The target is an acyl-CoA thioesterase from Micrococcales, or possibly one domain of it. Its site combines a stretch of beta strand, the loop that follows, and a neighbouring helical patch.

Target sequence: MPSYTHRVRVPEIDNQGYVFNSRYLEIADAALTEFLRAGRLTLDALRISGFDPSVVETTVRYRLPAKLDDLLRVETQCVRVGVSSFEMSFEISRDEKPVATIRTVYVNVDPSTDRSRPMPEVVTDYLRGANEAHTAGTSHIPTATVLH

Starting minibinder, 93 residues: MSEERYIVSIYDAEENSALQTGIPVPKEEAIEIAKKHGVKLNENRELLLLSFDKNKKLRVIVLKPSSEKIKEEAKEFLKKIFPDYDVIFEDEN

Structure prediction before any mutation:
């Protein structure tokens, strides 16, 4: 499972309505980028292929404070994969203590129409494979796929 | 002139955690969003609206009070999580 280290910065309060959410959006954006990079998928290259995710919803569950210059470990999981949407979970810890959990729903958007569109198969394959590996653990015997 | 904006939060006393969802919106819109979340609350949870401002004040409105004990625990939790903010509860009856 990919992880990434984030250093907490003092937020600039230029837009008081969004200071809190922008910090967590930045963490989630960086973590998603690293998660895709671990699968050899870069957002720049994927945008050309029709993958342009937009945040629809972000939920943060707080447990412990984060302070300036804290080093946070962010463990990233794909928890749901749809046709045009997916949900990621970002588990944030400091010194192996839970700090927060971010859940973000993304929709793949066609920037020319601002409407949702199906994700490229290479992306859904990666997200589904990552989700299955997280839940399954191992496979001891190759199994022929059986359609139900 | 600018209208204060609020975000919906749920304090959970059993987990000693707070869930925050959505983006800051005007108070009446936040109340409507909170109504959608309130149907699943139990007595160990406080449904809150949070407003953060430039003067490092965190204004808190309690929409569905459970008990004064849990309300005080929520206050202490918010002070812990947001140590740079002066936490102010506005609707204390």
């Amino acid at each position: 499972m990919p992880s990434y280290t984030h250093r907490v910065r003092v937020p600039e309060i230029d837009n008081q309505g969004y200071v809190f959410n922008s910090r967590y959006l930045e963490i989630a954006d960086a973590a998603l980028t690293e998660f895709l990079r671990a699968g050899r998928l870069t957002l720049d290259a994927l945008r050309i292929s029709g993958f342009d995710p937009s945040v629809v919803e972000t939920t943060v569950r707080y447990r412990l404070p984060a302070k300036l210059d804290d080093l946070l470990r962010v463990e990233t999981q794909c928890v749901r994969v749809g046709v045009s949407s997916f949900e990621m979970s970002f588990e944030i810890s400091r010194d192996e203590k839970p700090v927060a959990t971010i859940r973000t729903v993304y929709v793949n958007v066609d920037p020319s129409t601002d409407r949702s569109r199906p994700m490229p198969e290479v992306v859904t394959d990666y997200l589904r494979g990552a989700n299955e590996a997280h839940t399954a653990g191992t496979s001891h015997i190759p199994t022929a796929t059986v359609l139900h | 002139m600018s209208e204060e904006r609020y975000i919906v939060s749920i304090y959970d006393a059993e987990e000693n955690s707070a869930l925050q969802t959505g983006i800051p919106v005007p108070k009446e819109e936040a109340i409507e969003i909170a109504k959608k979340h309130g149907v699943k609350l139990n007595e160990n949870r406080e449904l809150l609206l949070l407003s953060f401002d430039k003067n490092k004040k965190l204004r808190v409105i309690v929409l569905k009070p459970s008990s004064e004990k849990i309300k005080e625990e929520a206050k202490e939790f918010l002070k812990k999580i947001f140590p740079d903010y002066d936490v102010i509860f506005e609707d204390e009856n």

The target's strand runs from T58 to Y62 and continues into a loop of R63, L64 and P65, while the helical patch presents Y18 and F20. The binder lays its second strand alongside the target's strand and its second helix against the loop. All structures and binding effects here are computed predictions, and none is a laboratory measurement. Each round is compared with the parent, the best design so far.

What happens with A18->R, in the binder's second strand, where alanine shares a backbone hydrogen bond with target Y62? The variant ranks worse, and the calculation cannot place it reliably. A long, positive side chain may be unwelcome so near target R61 and R63.

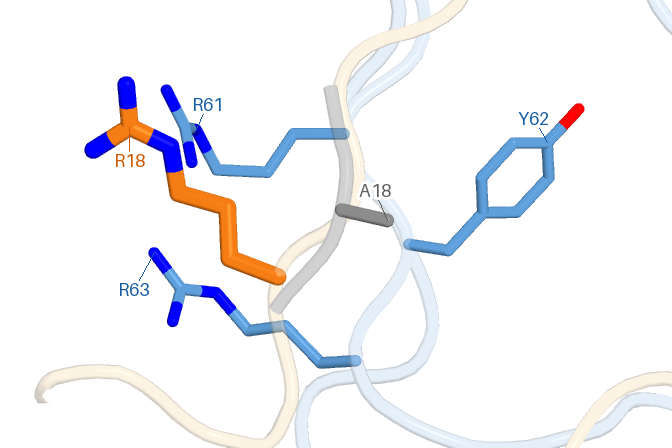
A18->R near target R61, Y62 and R63, with the variant laid onto the parent's pose, the old side chain gray, the new one orange and target residues blue. Each close-up shows one of several predicted models, with close polar atoms joined by dashes; a bond that most other predictions lack is treated as absent in the text.

Binder E15 sits in a loop and forms salt bridges with target R61 and R63. How does E15->L fare? It underperforms in silico, with no dependable binding arrangement. Leucine has no charge to offer the arginines, so losing the salt bridges is the likely cause.

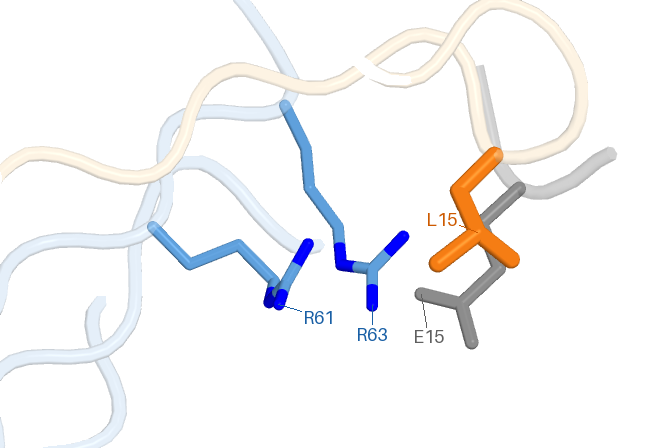
E15->L beside target R61 and R63.

And E15->D, which faces the same two arginines with a shorter acid? The ranking is about the same, so the parent keeps glutamate. Aspartate bridges to target R63 alone, which appears to be enough in this parent.

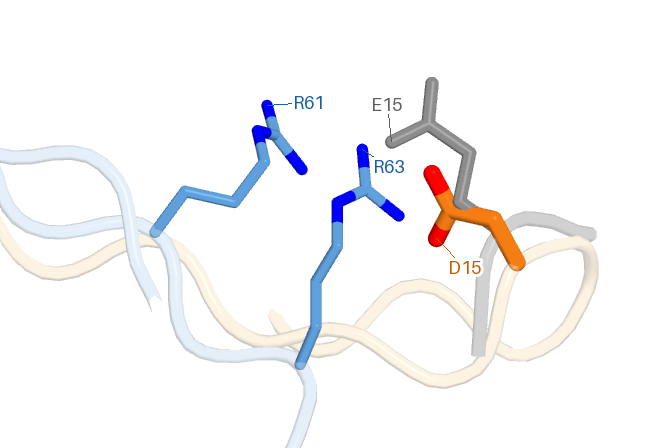
E15->D beside target R61 and R63.

On the binder's second strand, S17 hydrogen bonds to target R61 and rests against both R61 and R63. What does S17->E do? The calculation disfavors it and finds no convincing placement. Although an acid complements arginine in charge, glutamate may be too long for a spot where little serine fits closely.

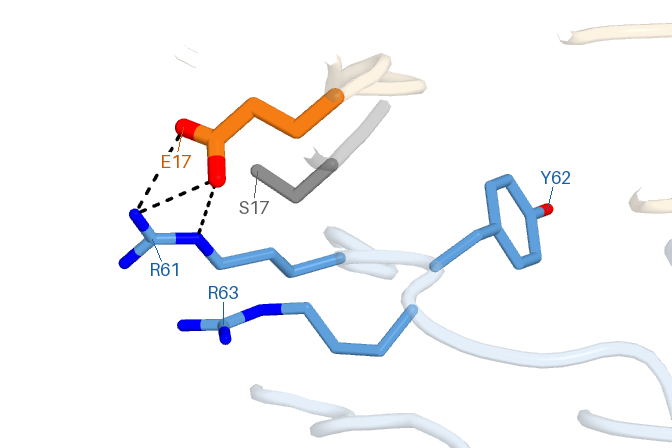
S17->E with target R61, Y62 and R63.

What about P83->G + D86->E, in a binder loop and the fifth strand, where neither residue keeps steady contact with the target? The pair outperforms the starting design in silico and becomes the parent. The new residues make no steady contact either, so the contacts do not explain the gain, and neither mutation can be credited alone.

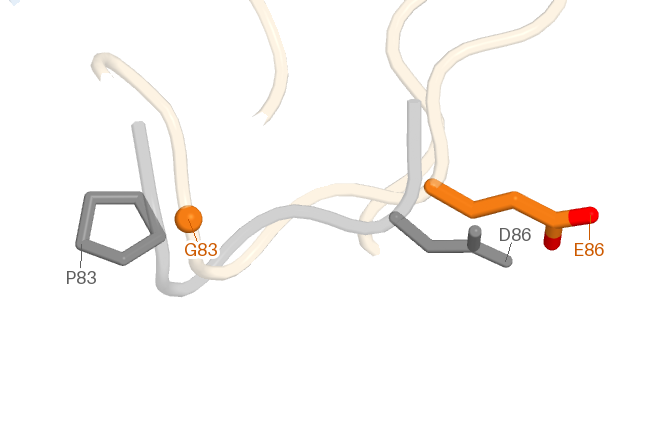
P83->G + D86->E, with no target residue close enough to be drawn.

Binder Y85, in the same loop, also lacks a steady partner on the target. What follows from Y85->R? The predicted effect is negative. Arginine just grazes target Q16, the binder shifts, and contacts vanish between binder P24 and target Y18 and between binder F82 and target F20. The tyrosine may help hold the binder in a shape that meets the helical patch.

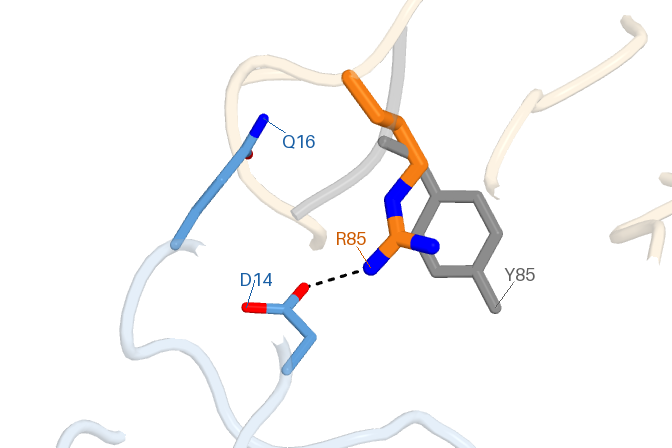
Y85->R near target D14 and Q16, with the old binder laid onto the new pose.

Back at the binder glutamate that bridges target R61 and R63, how does E15->N compare? It ranks worse. Asparagine makes only glancing contact with R63. Since it is about the size of aspartate, which was tolerated in the starting design, the missing negative charge is the likely explanation.

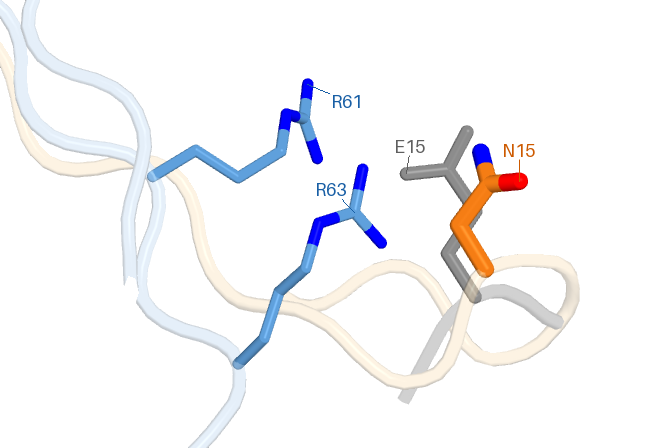
E15->N beside target R61 and R63.

Binder Q20, on the second strand, pairs its backbone with target V60, and both hydrogen bonds to and lies against target Y62. What comes of Q20->Y? The variant ranks far worse and has no trustworthy placement. A rigid aromatic ring probably cannot fit where the slender glutamine does, and it may disrupt the pairing of the strands.

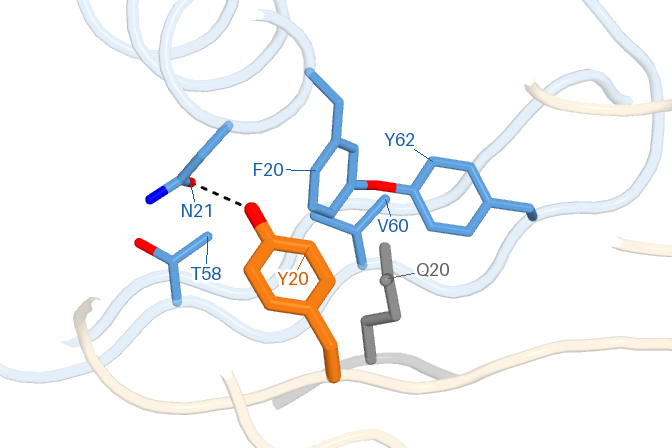
Q20->Y among target F20, N21, T58, V60 and Y62.

The binder's loop residue P24 leans on target Y18, while its S51, in the third strand, has no steady target contact. Where does P24->I + S51->I land? It is strongly disfavored by the calculation, which leaves the complex uncertain. Losing proline's rigidity could loosen the loop, or isoleucine at 51 could crowd the fold, but this round cannot separate the two.

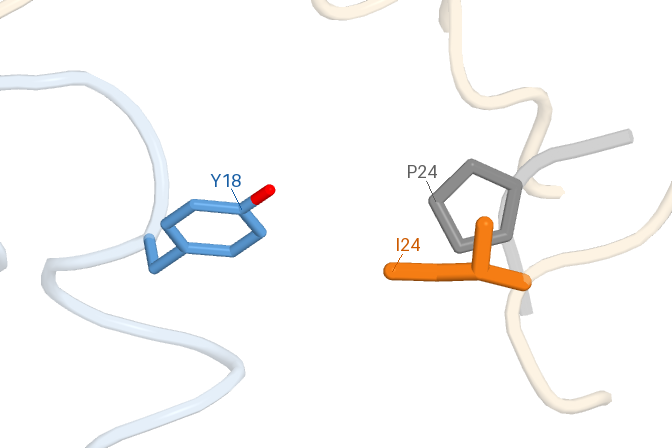
P24->I beside target Y18.

Binder A18 pairs with the backbone of target Y62, and binder F82 reaches from a loop to target F20 and Y62. What is the effect of A18->F + F82->Y? The pair underperforms by a wide margin in silico, and no reliable complex emerges. A ring at 18 may be too bulky, or the added hydroxyl at 82 may suit its nonpolar surroundings poorly.

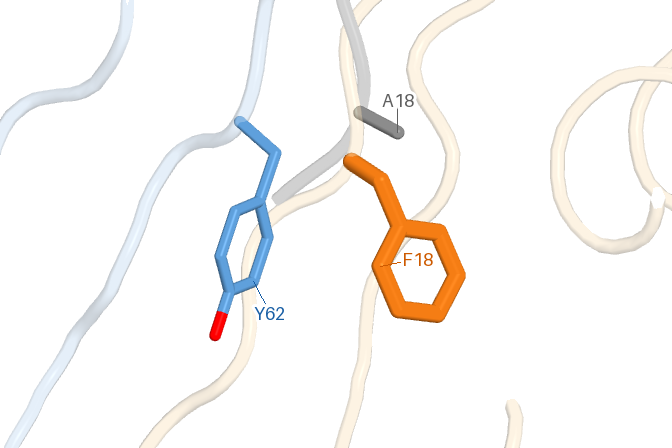
A18->F beside target Y62.

What if that alanine, with its backbone bond to target Y62, changes alone by A18->L? This variant ranks better and is the new parent. Leucine keeps the backbone bond and adds packing against Y62. A moderately sized nonpolar side chain seems to cover the ring better than alanine does, without the charge that arginine brings.

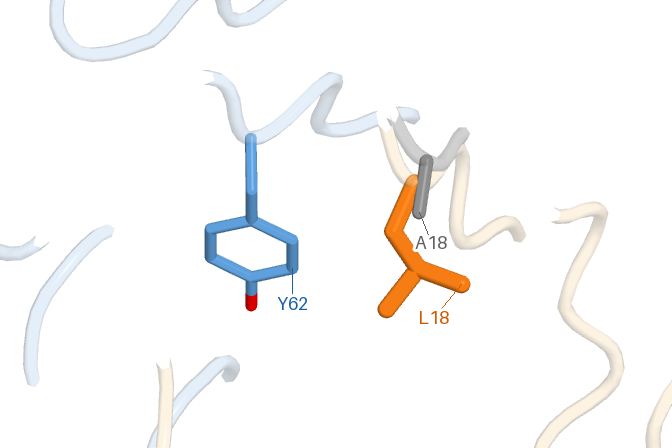
A18->L beside target Y62.

Binder L18 and F82 now both lie against target Y62. How does L18->Y + F82->M turn out? The predicted effect is strongly negative, and the binder's position is unresolved. Both variants with a ring at 18 fare badly, which suggests crowding, but both also replace F82, so the blame cannot be assigned.

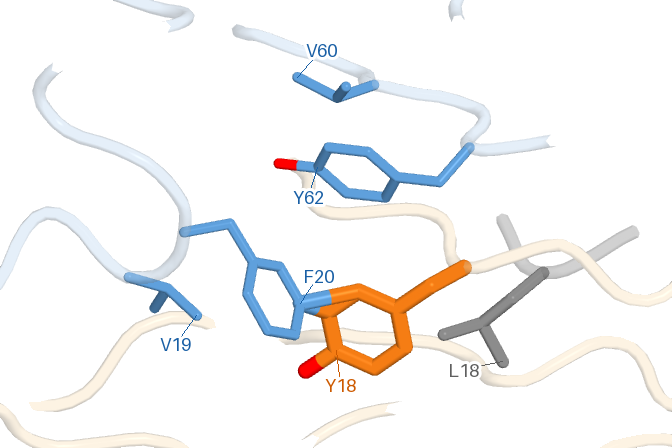
L18->Y with target V19, F20, V60 and Y62.

In the binder's second helix, F77 sits against target Y62 and R63. What does the calculation make of F77->N? It ranks the variant far worse and settles on no credible arrangement. Phenylalanine offers a broad nonpolar face to a tyrosine ring and an arginine side chain, and small, polar asparagine probably cannot replace that surface.

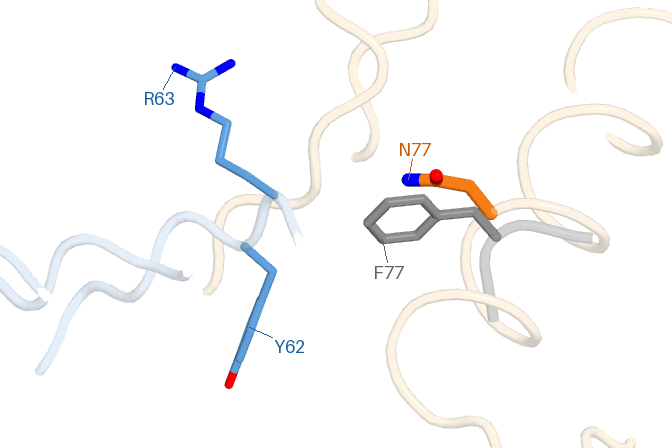
F77->N beside target Y62 and R63.

Binder K56, on the fourth strand, only brushes target I13. Does K56->R change anything? The ranking is essentially unchanged, and lysine stays. Arginine brushes I13 just as lightly, as one might expect when one long, positive side chain replaces another at the rim of an interface.

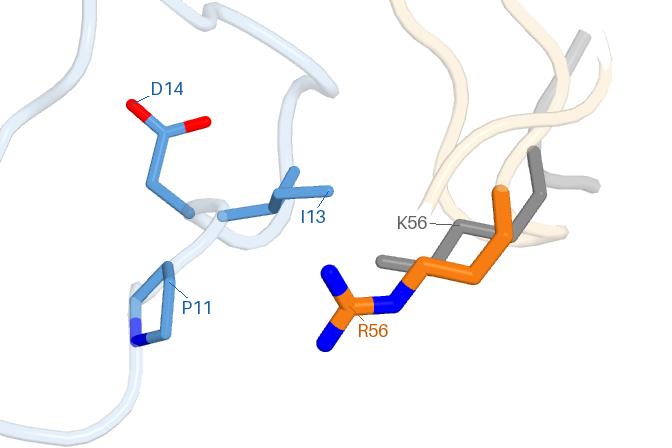
K56->R near target P11, I13 and D14.

What about F82->L on its own, at the binder loop residue that rests on target Y62 in this parent? It underperforms in silico. Leucine loses the Y62 contact and only skims target F20. Nonpolar character alone seems insufficient here, and the reach and flat face of phenylalanine probably matter.

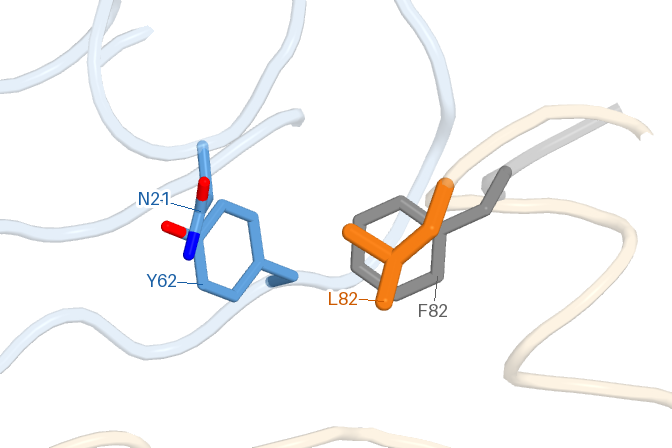
F82->L near target N21 and Y62.

Binder T21, on the second strand, makes only faint contact with target E57, T58 and T59. How does T21->I do? The calculation favors it, and it is carried forward into the parent. Isoleucine settles against T59. Like threonine, it is beta-branched and suits a strand, and its larger nonpolar surface plausibly makes a better partner for the methyl group of T59.

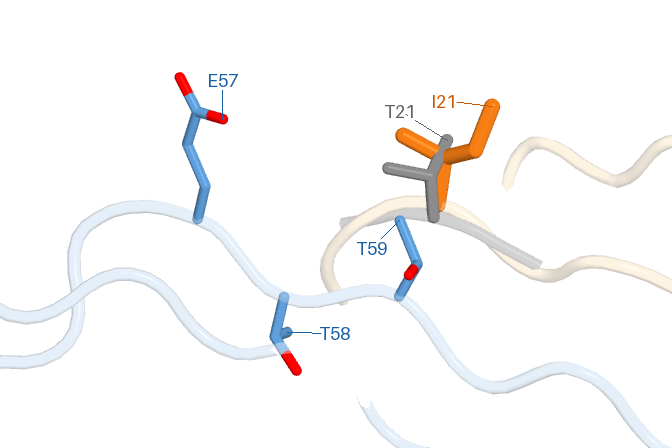
T21->I alongside target E57, T58 and T59.

With binder E15 still bridging target R61 and R63, what does E15->D do in this parent? Here the predicted effect is negative. Aspartate again bridges only to R63, while a backbone hydrogen bond appears between binder G22 and target N21. The shorter reach may be the cost, but the same bridge was lost without penalty in the starting design, and the contacts do not explain the difference. A mutation that is neutral in one parent need not be neutral in another.

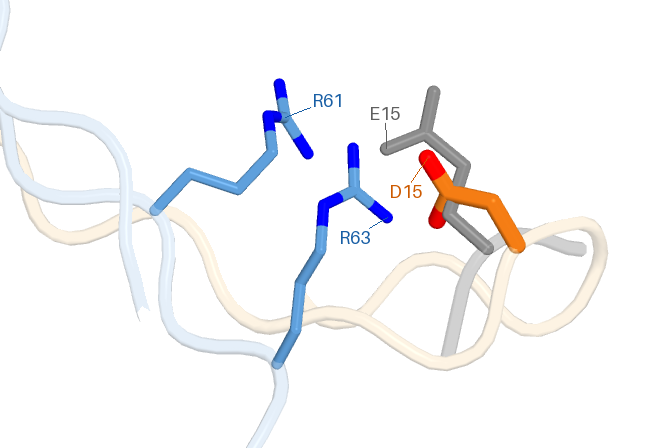
E15->D with target R61 and R63.

And what of E15->D + Q20->E, which alters both that bridging glutamate and the binder glutamine that meets target V60 and Y62? The pair ranks worse than the parent. Binder D15 bridges only to target R63, E20 keeps the glutamine's contacts, and binder F77 gains contact with target Y62. Because E15->D alone is already disfavored in this parent, it may account for the decline, leaving the effect of Q20->E uncertain.

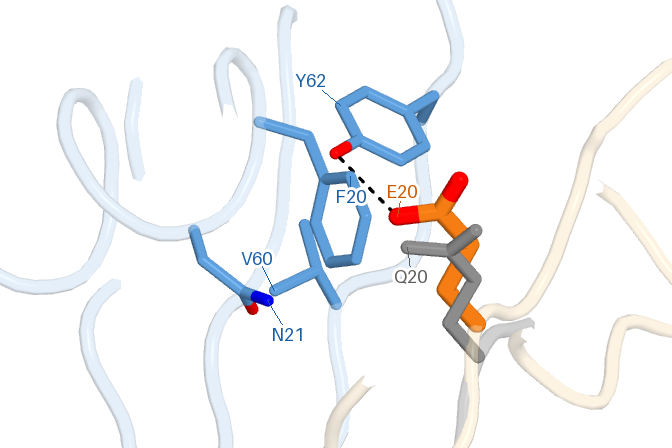
Q20->E among target F20, N21, V60 and Y62.

The best design overall carries A18->L + T21->I + P83->G + D86->E. It ranks far better than the starting design, and its interface is predicted with confidence.

Final sequence: MSEERYIVSIYDAEENSLLQIGIPVPKEEAIEIAKKHGVKLNENRELLLLSFDKNKKLRVIVLKPSSEKIKEEAKEFLKKIFGDYEVIFEDEN

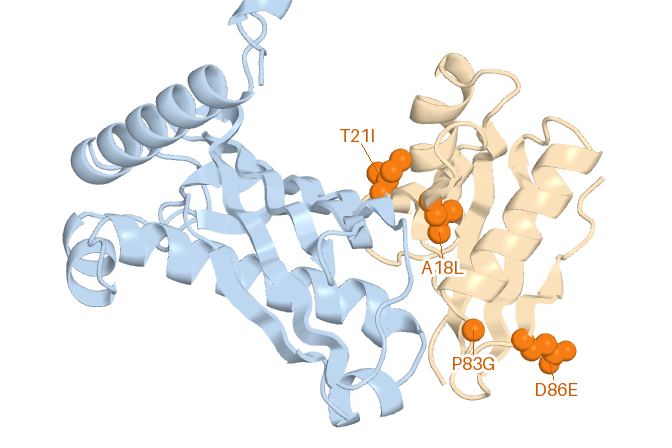
The whole final complex, with the target pale blue, the binder pale orange and the side chains that differ from the start as orange spheres.

What, then, does this target want from a binder? The predictions favor a strand that pairs with its own, with backbone hydrogen bonds from binder positions 18, 20 and 22 to target Y62, V60 and T58. Along that strand they favor medium-sized nonpolar side chains, leucine at 18 against target Y62 and isoleucine at 21 against target T59, together with glutamine at 20 and a small serine at 17. Of the residues tried at binder position 15, only glutamate has the charge and length to bridge both target R61 and R63.

Beside the strand, the predictions favor keeping phenylalanine at binder positions 77 and 82, which in the final design cover target R63, Y62 and F20. Binder K80 and I81 meet the target's loop, though neither is varied. On the helical patch, binder P24 rests on target Y18, and binder Y85 ends up against target F20, hydrogen bonded to the backbone of target G17. Binder G83 and E86 are favored as a pair, for reasons the contacts leave open.

The calculation disfavors removing the charge at binder position 15 or, in the final design, shortening that acid. It also disfavors glutamate at 17, arginine at 18 or 85, leucine at 82 and, most strongly among single mutations, tyrosine at 20 or asparagine at 77. Aromatic rings at 18 and the loss of P24 deserve caution too, although the evidence against them comes only from paired mutations.